Side-chain replacements in a minibinder against a DUF1444 family protein

A phenylalanine on an accessible β-strand marks the centre of the site on this target, a DUF1444 family protein from Eubacteriales. Its backbone offers hydrogen bonds to a partner strand, and its ring forms part of a hydrophobic surface beside a helix.

Target sequence: MGGKSKEAEFETYRLRIYPWVREIPEDEEGWRREGYSPEDTPLLSFVDGLMTVFVVHQGEDSYEILKDSMVPDGVSTEMLYQTACENLARDVEFVFSNTLFGGFGVIADGIHEASALCLRHIWETCTQKLEDDVLILVPARDMLLFAPQSDERAVRSMIQFAEQGWMQSRYRVTKKQYRYSRERKELTIYENN

Starting binder, 63 residues: PLPLIVRILLDPASEVRRLDEAGEKGDYFVWVFSPDGEIREVRDPREIVRVILRAVRRFLESR

Computed backbone of the complex, before any changes:
Amino acid sequence: MGGKSKEAEFETYRLRIYPWVREIPEDEEGWRREGYSPEDTPLLSFVDGLMTVFVVHQGEDSYEILKDSMVPDGVSTEMLYQTACENLARDVEFVFSNTLFGGFGVIADGIHEASALCLRHIWETCTQKLEDDVLILVPARDMLLFAPQSDERAVRSMIQFAEQGWMQSRYRVTKKQYRYSRERKELTIYENN
Amino acid sequence: PLPLIVRILLDPASEVRRLDEAGEKGDYFVWVFSPDGEIREVRDPREIVRVILRAVRRFLESR
């Protein structure tokens, strides 16, 4: 038996796995545009309409999508998600700045801004400090915006910026809107009106 | 041209600097979620500007 076991090889990159957020495709054409298949790729739906794909950092700005064939039998997709989120919180600094319009922009490394959506402690902290629920918009991989739900001007402005970001972005995520409830401590899809 | 998110963040940094130079108060701040688990709220005008500009530079260097 030549080479490392799958378990040993996995341990060489386990700490370099990160969650990337994607909209769940609705049909076969959508899946073909993603460039990978749900039949051979670990995916986790962490909120309605969105999923996490897992990437392995290969150095510099190079990332490889984690495939089922790379994952040991004892590692569930839920375990991958927990590991990926822990690695993200350990390795990436997130800067949250209020804007002139009362909403907030999130900036990190130009790669993982959208991934902050997976980090529950961030949203719990933000809603506690704001004493409000937040509307969250993630039009692109490198663009995450949010606003206090009760601040109508901020909500309007962040929605407009998200629409612009989605239209201009190379790495679109979703036009759907999300809410983190301060009371329920829960991220949910927000139905537009 | 600068990415939209960068433009959105540079405007408040410019306003914070303007208010500080005028000796006026603003209601601007930054939250930093650090790898070491520290969560900081930055309200000092000079530090706000420094944190934003450093983050923007890091963002732009990834492109």
């Amino acid at each position: 038996m030549g080479g490392k076991s799958k378990e040993a090889e996995f341990e060489t990159y386990r700490l370099r796995i990160y969650p990337w957020v994607r909209e769940i495709p609705e049909d076969e054409e959508g899946w073909r545009r993603e460039g990978y298949s749900p039949e051979d790729t670990p995916l986790l739906s962490f909120v309605d309409g969105l999923m996490t794909v897992f990437v392995v950092h290969q150095g510099e700005d190079s990332y490889e999508i984690l495939k089922d064939s790379m994952v040991p039998d004892g590692v569930s997709t839920e375990m991958l998600y927990q590991t990926a989120c822990e690695n993200l919180a350990r390795d990436v600094e997130f800067v949250f700045s209020n804007t002139l319009f009362g909403g907030f922009g999130v900036i990190a490394d130009g790669i993982h801004e959208a991934s902050a959506l997976c980090l529950r402690h961030i949203w719990e902290t933000c809603t506690q400090k704001l004493e409000d629920d937040v509307l969250i918009l993630v039009p692109a991989r490198d663009m995450l915006l949010f606003a206090p739900q009760s601040d109508e001007r901020a909500v309007r402005s962040m929605i407009q910026f998200a629409e612009q970001g989605w239209m201009q972005s190379r790495y679109r995520v979703t036009k759907k809107q999300y809410r983190y409830s301060r009371e329920r401590k829960e991220l949910t899809i927000y139905e537009n009106n | 041209p600068l990415p939209l998110i960068v433009r959105i963040l540079l405007d408040p940094a410019s306003e914070v600097r303007r208010l500080d130079e005028a000796g006026e108060k603003g209601d601007y701040f930054v939250w930093v979620f650090s790898p070491d688990g520290e969560i900081r709220e930055v309200r000092d005008p000079r530090e706000i500007v420094r944190v934003i500009l450093r983050a923007v530079r890091r963002f732009l260097e990834s492109r």

All structures and binding outcomes described here were computed, and none has been checked by experiment.

In the starting model, binder Trp31 and Phe33, on the first strand, paired through their backbones with target Phe96 and Phe94. The binder's first helix lay against target Thr99, Leu100 and Phe161, while its second covered target Val95 and Ile107 and ended near Asp142. Each variant carried a single replacement and was compared with the running best, initially the starting design.

Arg63→Ser, at the binder's C-terminus, was evaluated for its effect on binding, and the prediction was unfavorable. The arginine had formed a salt bridge with target Asp142, whereas serine only rested against target Gly110. Binder Ser62 also lost its hydrogen bond to the backbone of target Asp109. Removing a positive charge beside these acidic loops was a plausible cause, and the starting design was retained.

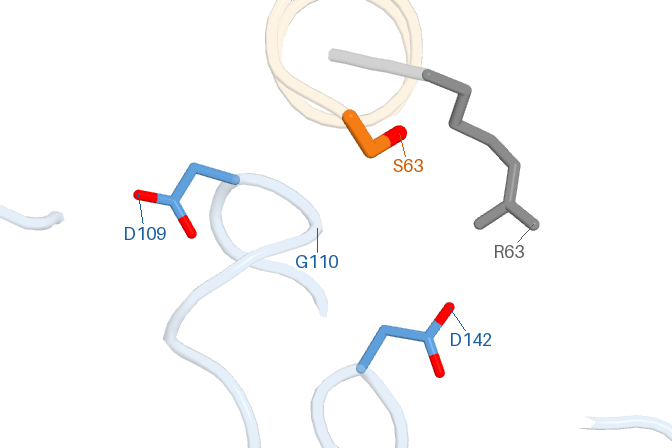
Arg63→Ser, with the old side chain in gray, the new one in orange, and target Asp109, Gly110 and Asp142 in blue. Throughout, dashed lines are the polar contacts of just the one model drawn; the description keeps to bonds found in a majority of the models.

The predicted outcome of Gly26→Val, in the loop before the binder's first strand, was a gain in binding. Neither residue had a persistent contact with the target, and some contacts elsewhere disappeared, including a hydrogen bond from the backbone of binder Asp27 to target Asn98. The contacts therefore did not explain the gain, although valine may have restrained a flexible loop. This variant became the running best.

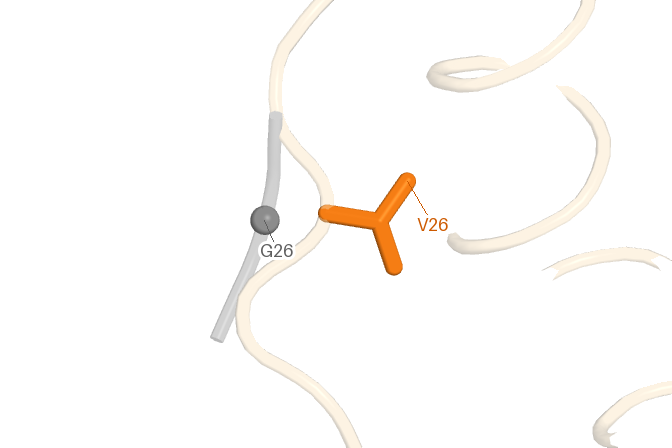
Gly26→Val, with no target residue near enough to be shown.

With Arg58→Lys in the second helix, predicted affinity matched that of the running best. Arginine had made a salt bridge with target Glu93 and a hydrogen bond to the backbone of target Ala108. Lysine lay against target Asp109 instead, and binder Ser62 regained its hydrogen bond there. The exchanges apparently balanced, and arginine was kept.

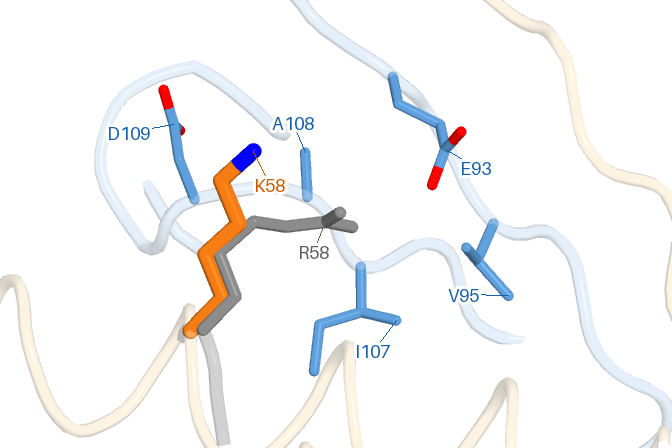
Arg58→Lys beside target Glu93, Ala108 and Asp109.

As long as Val30→Phe was included, the binder was expected to underperform the running best by a wide margin. Valine, on the first strand, had touched target Ser97, and the ring reached target Val95 as well. However, binder Trp31 lost its packing against target Phe96 while gaining Phe104, and binder Asp11 and Glu15 parted from target Leu100. The bulky ring probably disturbed the seating of both strand and helix, so valine stayed.

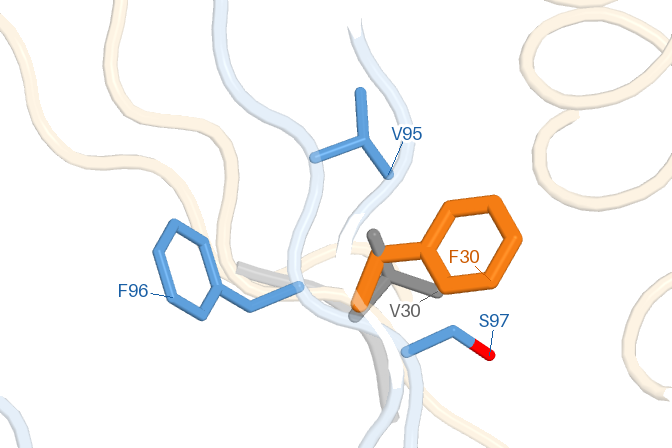
Val30→Phe opposite target Val95, Phe96 and Ser97.

Pro35→Ser, at the end of the first strand, was assessed as neutral for predicted binding. Proline had lain against target Arg90, Val92 and Glu93, of which serine kept only Arg90. A salt bridge between binder Arg54 and target Glu93 also went, but binder Ile39 reached target Lys129 and binder Ser62 reached target Ile111, perhaps in compensation. The replacement was not carried forward.

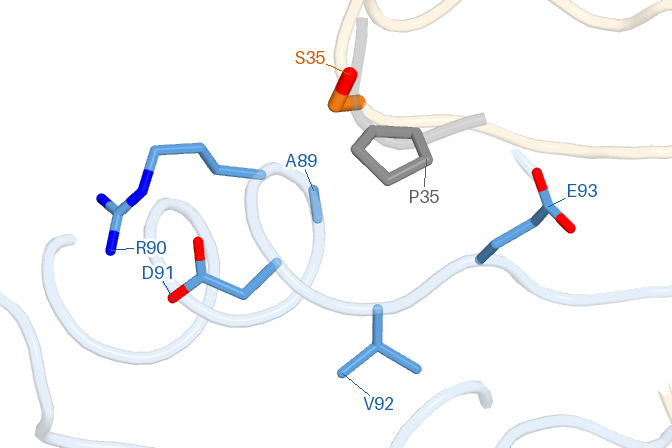
Pro35→Ser near target Arg90, Val92 and Glu93.

The computed outcome of Pro12→Arg, in the first helix, was no real change in binding. Proline had touched target Leu100, while arginine leaned on target Asn98 and hydrogen-bonded to its backbone. That bond may have been offset by losses elsewhere, since binder Asp11 left target Leu100 and binder Arg54 left target Glu93. The running best was unchanged.

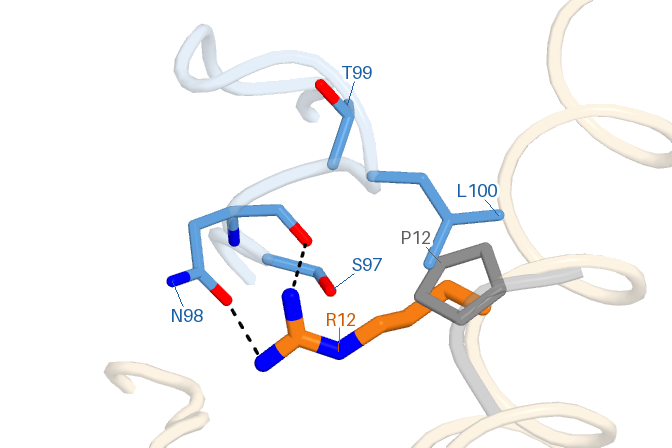
Pro12→Arg alongside target Asn98, Thr99 and Leu100.

The variant Pro35→Asn had a modelled affinity level with the running best. Asparagine only grazed target Ala89 and Arg90, giving up proline's broader contact, while binder Ser62 gained a hydrogen bond to the backbone of target Asp109. Together with the serine variant, this suggested that packing at this end of the strand contributed little. Proline remained.

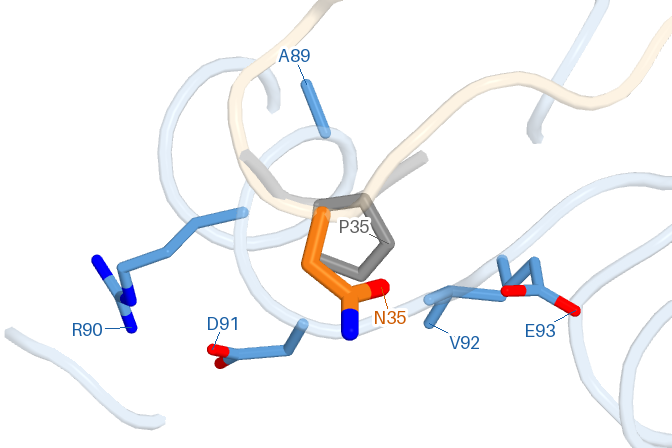
Pro35→Asn with the target segment from Ala89 to Glu93.

With Phe59→Met in its second helix, the binder was predicted to fall short of the running best. The ring had spanned target Ile107, Gly110, Glu113 and Asp142, but methionine reached only Asp109 and Gly110. A flexible chain probably covered this patch less well than a broad, flat ring, despite a new contact between binder Ala55 and target Ile107. Phenylalanine was kept.

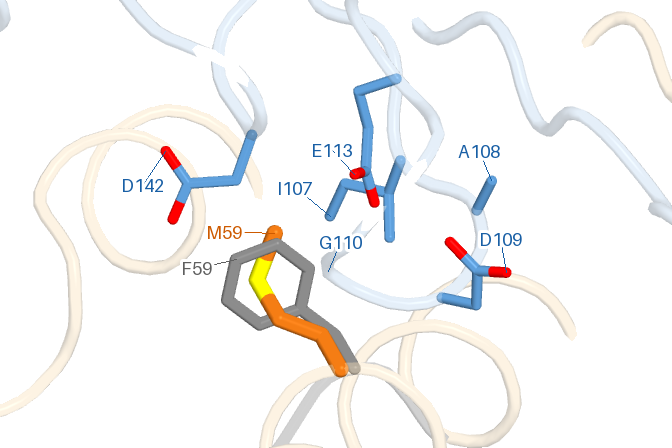
Phe59→Met among target Ile107, Asp109, Gly110, Glu113 and Asp142.

Leu9→Gln, in the first helix, was evaluated, and the prediction for binding was neutral. Glutamine preserved leucine's contact with target Ile107 and added hydrogen bonds to target Ser97 and the backbone of Gly105. An amide gives up bonds to water on entering an interface, so the new bonds may simply have repaid that cost. Leucine was retained.

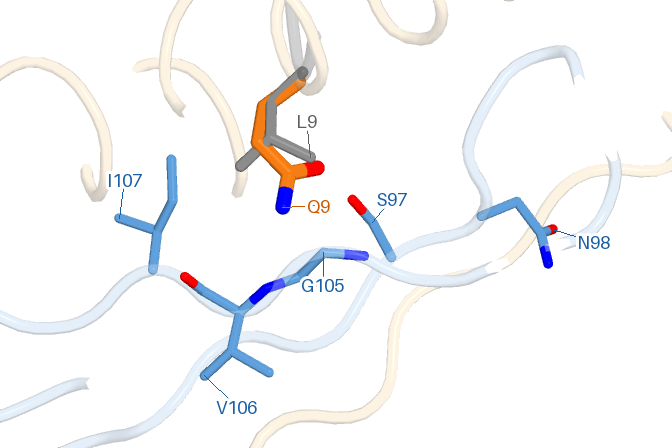
Leu9→Gln facing target Ser97, Gly105 and Ile107.

The predicted outcome of Val56→Tyr, in the second helix, was a loss of binding. Valine had only brushed target Ile107, whereas tyrosine packed against it, as did binder Ala55. These added contacts did not account for the loss, though a large ring might have strained the binder's own packing. The variant was set aside.

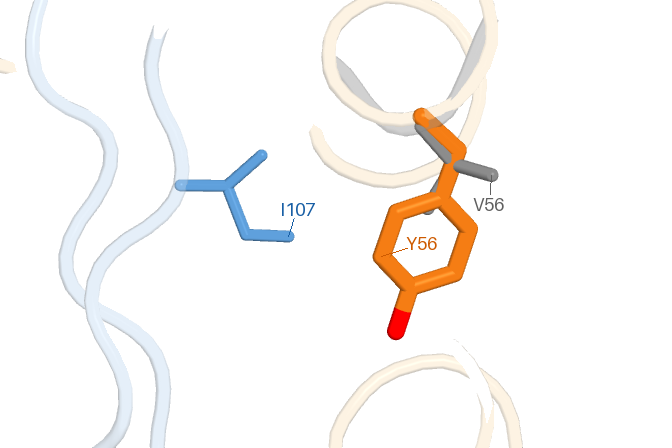
Val56→Tyr next to target Ile107.

For Phe29→Tyr, just before the first strand, computed affinity matched the running best. Both residues hydrogen-bonded through their backbones to target Asn98 and lay against target Asn98 and Phe104. The added hydroxyl found no target partner, which suggested that the shared ring and backbone did the work. Phenylalanine stayed.

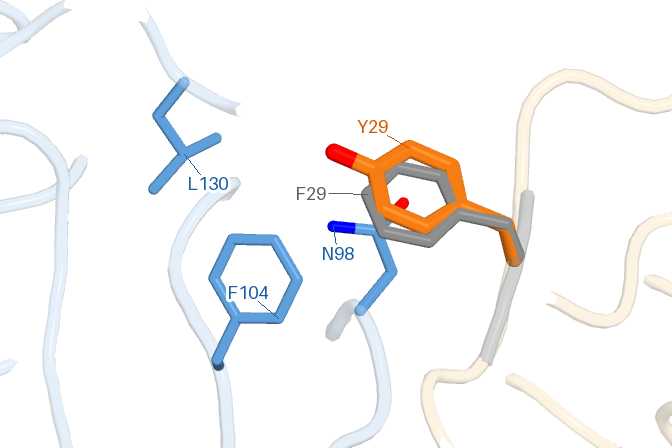
Phe29→Tyr with target Asn98, Phe104 and Leu130.

With Pro12→Gln included, the binder was expected to outbind the running best. In place of proline's contact with the target's Leu100, glutamine hydrogen-bonded to that residue's backbone and packed along target Asn98 and Thr99, although binder Asp11 and Tyr28 lost touch with Leu100. Removing proline may have eased the first helix, but arginine had also removed it without benefit, so the particular fit of glutamine was the likelier explanation. This variant, which also carried Val26, became the running best.

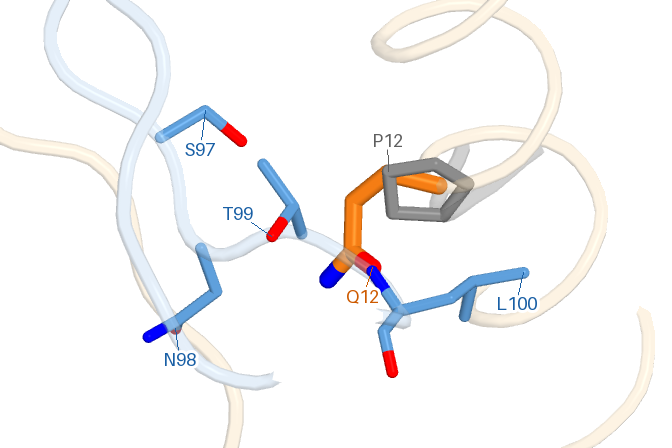
Pro12→Gln alongside target Asn98, Thr99 and Leu100.

Ser62→Asn, at the end of the second helix, received a neutral prediction for binding. Serine had rested on target Asp109, whereas asparagine hydrogen-bonded to its backbone and touched target Ile111. Meanwhile, binder Arg63 lost contact with target Gly110. Such trades near the chain end seemed to matter little, and serine was kept.

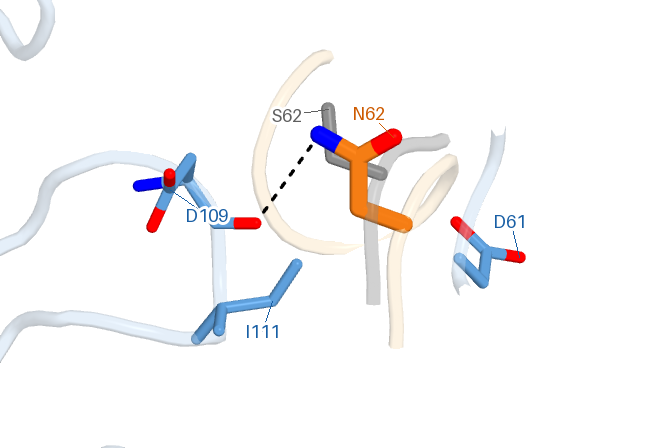
Ser62→Asn near target Asp61, Asp109 and Ile111.

The modelled outcome of Leu9→Tyr was weaker binding. Where leucine had touched only target Ile107, tyrosine also met Ser97, Gly105 and Val106 and hydrogen-bonded to the backbones of the latter two. Contacts alone did not explain the decline. Since glutamine had been tolerated here, the bulk of the ring was a more probable cause than polarity. Leucine remained.

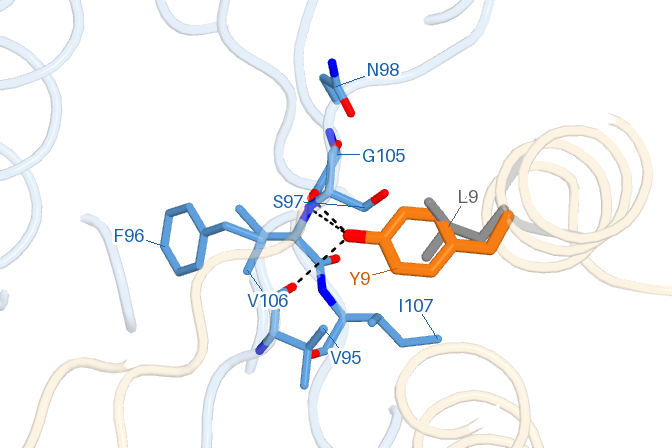
Leu9→Tyr facing target Ser97, Gly105, Val106 and Ile107.

With Ile39→Gln on the second strand, predicted affinity was about that of the running best. Both side chains lay against target Thr125, and glutamine added a hydrogen bond to it. Threonine offers both a methyl and a hydroxyl group, which may explain why either partner served. The replacement was not adopted.

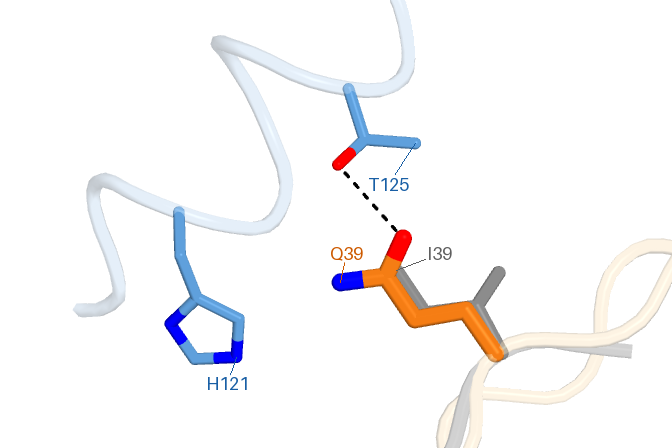
Ile39→Gln beside target His121 and Thr125.

A binder carrying Phe33→Tyr was expected to track the running best closely. Tyrosine maintained the strand pairing with target Phe94 and the packing against target Phe96 and Ile122, losing only the contact with Thr125. The aromatic ring appeared to be the useful feature, with no advantage from the hydroxyl. Phenylalanine was retained.

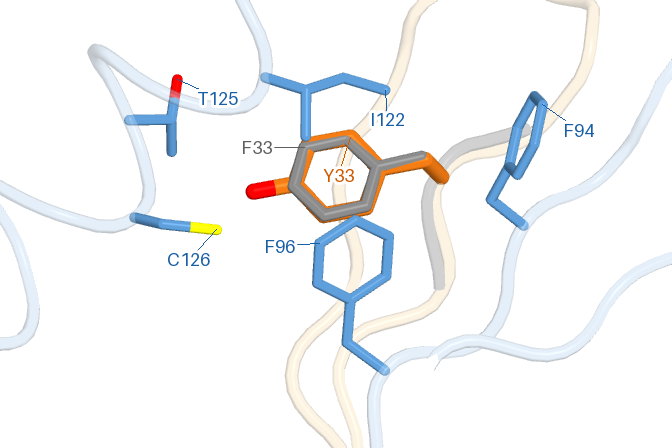
Phe33→Tyr among target Phe94, Phe96, Ile122 and Thr125.

Ala55→Leu, in the second helix, was evaluated for binding, and the prediction was unfavorable. Alanine had sat against target Val95, and leucine extended to Ile107 and Ala108 as well. Binder Gln12 gained hydrogen bonds, but binder Ser62 and Arg63 lost their contacts with target Asp109 and Gly110, respectively. The larger side chain may have propped the end of the helix away from the target. Alanine stayed.

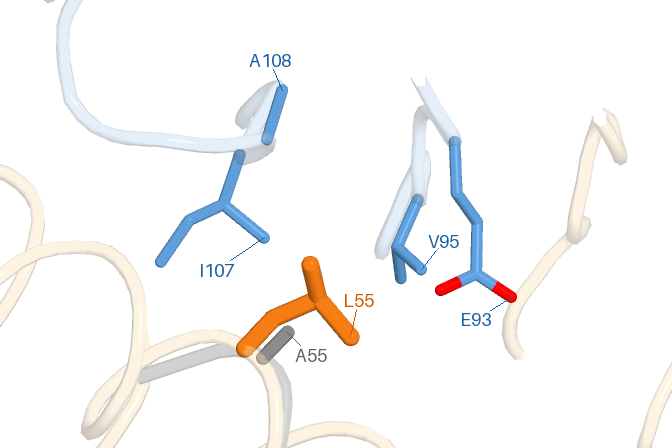
Ala55→Leu opposite target Val95, Ile107 and Ala108.

The predicted outcome of Phe59→Tyr was no appreciable change in binding. Tyrosine kept the ring's contacts with target Ile107, Asp109, Gly110, Glu113 and Asp142, and added a hydrogen bond to Asp142. Set beside the methionine variant, this implied that the ring mattered more than an extra polar bond. The running best stood.

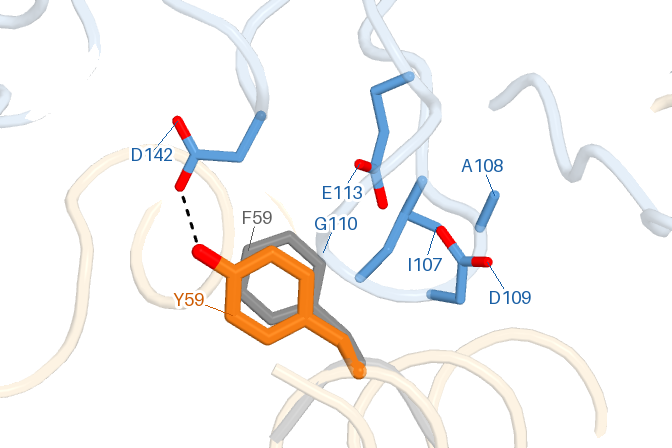
Phe59→Tyr among target Ile107, Asp109, Gly110, Glu113 and Asp142.

The best design overall combined Gly26→Val with Pro12→Gln. Its interface was modelled with confidence, and it was predicted to bind far better than the starting design.

Final sequence: PLPLIVRILLDQASEVRRLDEAGEKVDYFVWVFSPDGEIREVRDPREIVRVILRAVRRFLESR

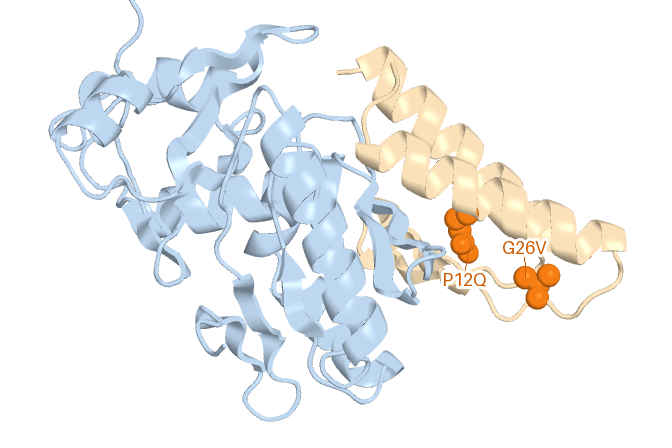
The final complex, with the target in pale blue, the binder in pale orange, and binder Val26 and Gln12 as orange spheres.

Taken together, the predictions favored a binder that paired a strand with target Phe94 and Phe96 and covered the adjoining surface with aromatic side chains at binder positions 29, 31 and 33. Tyrosine served as well as phenylalanine at 29 and 33. Binder Trp31 was never varied, nor were Leu4 and Ile8 against target Phe161, so their roles rested on modelled contacts alone. The predictions also favored an aromatic ring at binder position 59, glutamine at 12 beside target Asn98 to Leu100, valine over glycine at 26, and arginine over serine at 63. Binder positions 35, 39, 58 and 62 accepted the polar alternatives tried without clear benefit.

The main thing to avoid was extra bulk facing the target strands around Val95, Ser97 and Ile107. Phenylalanine at binder position 30 lowered predicted binding sharply, and tyrosine at 9 or 56 and leucine at 55 also lowered it, although each touched more of the target than the residue it replaced. On this face the predictions favored valine at 30 and 56, alanine at 55, and a medium-sized leucine or glutamine at 9.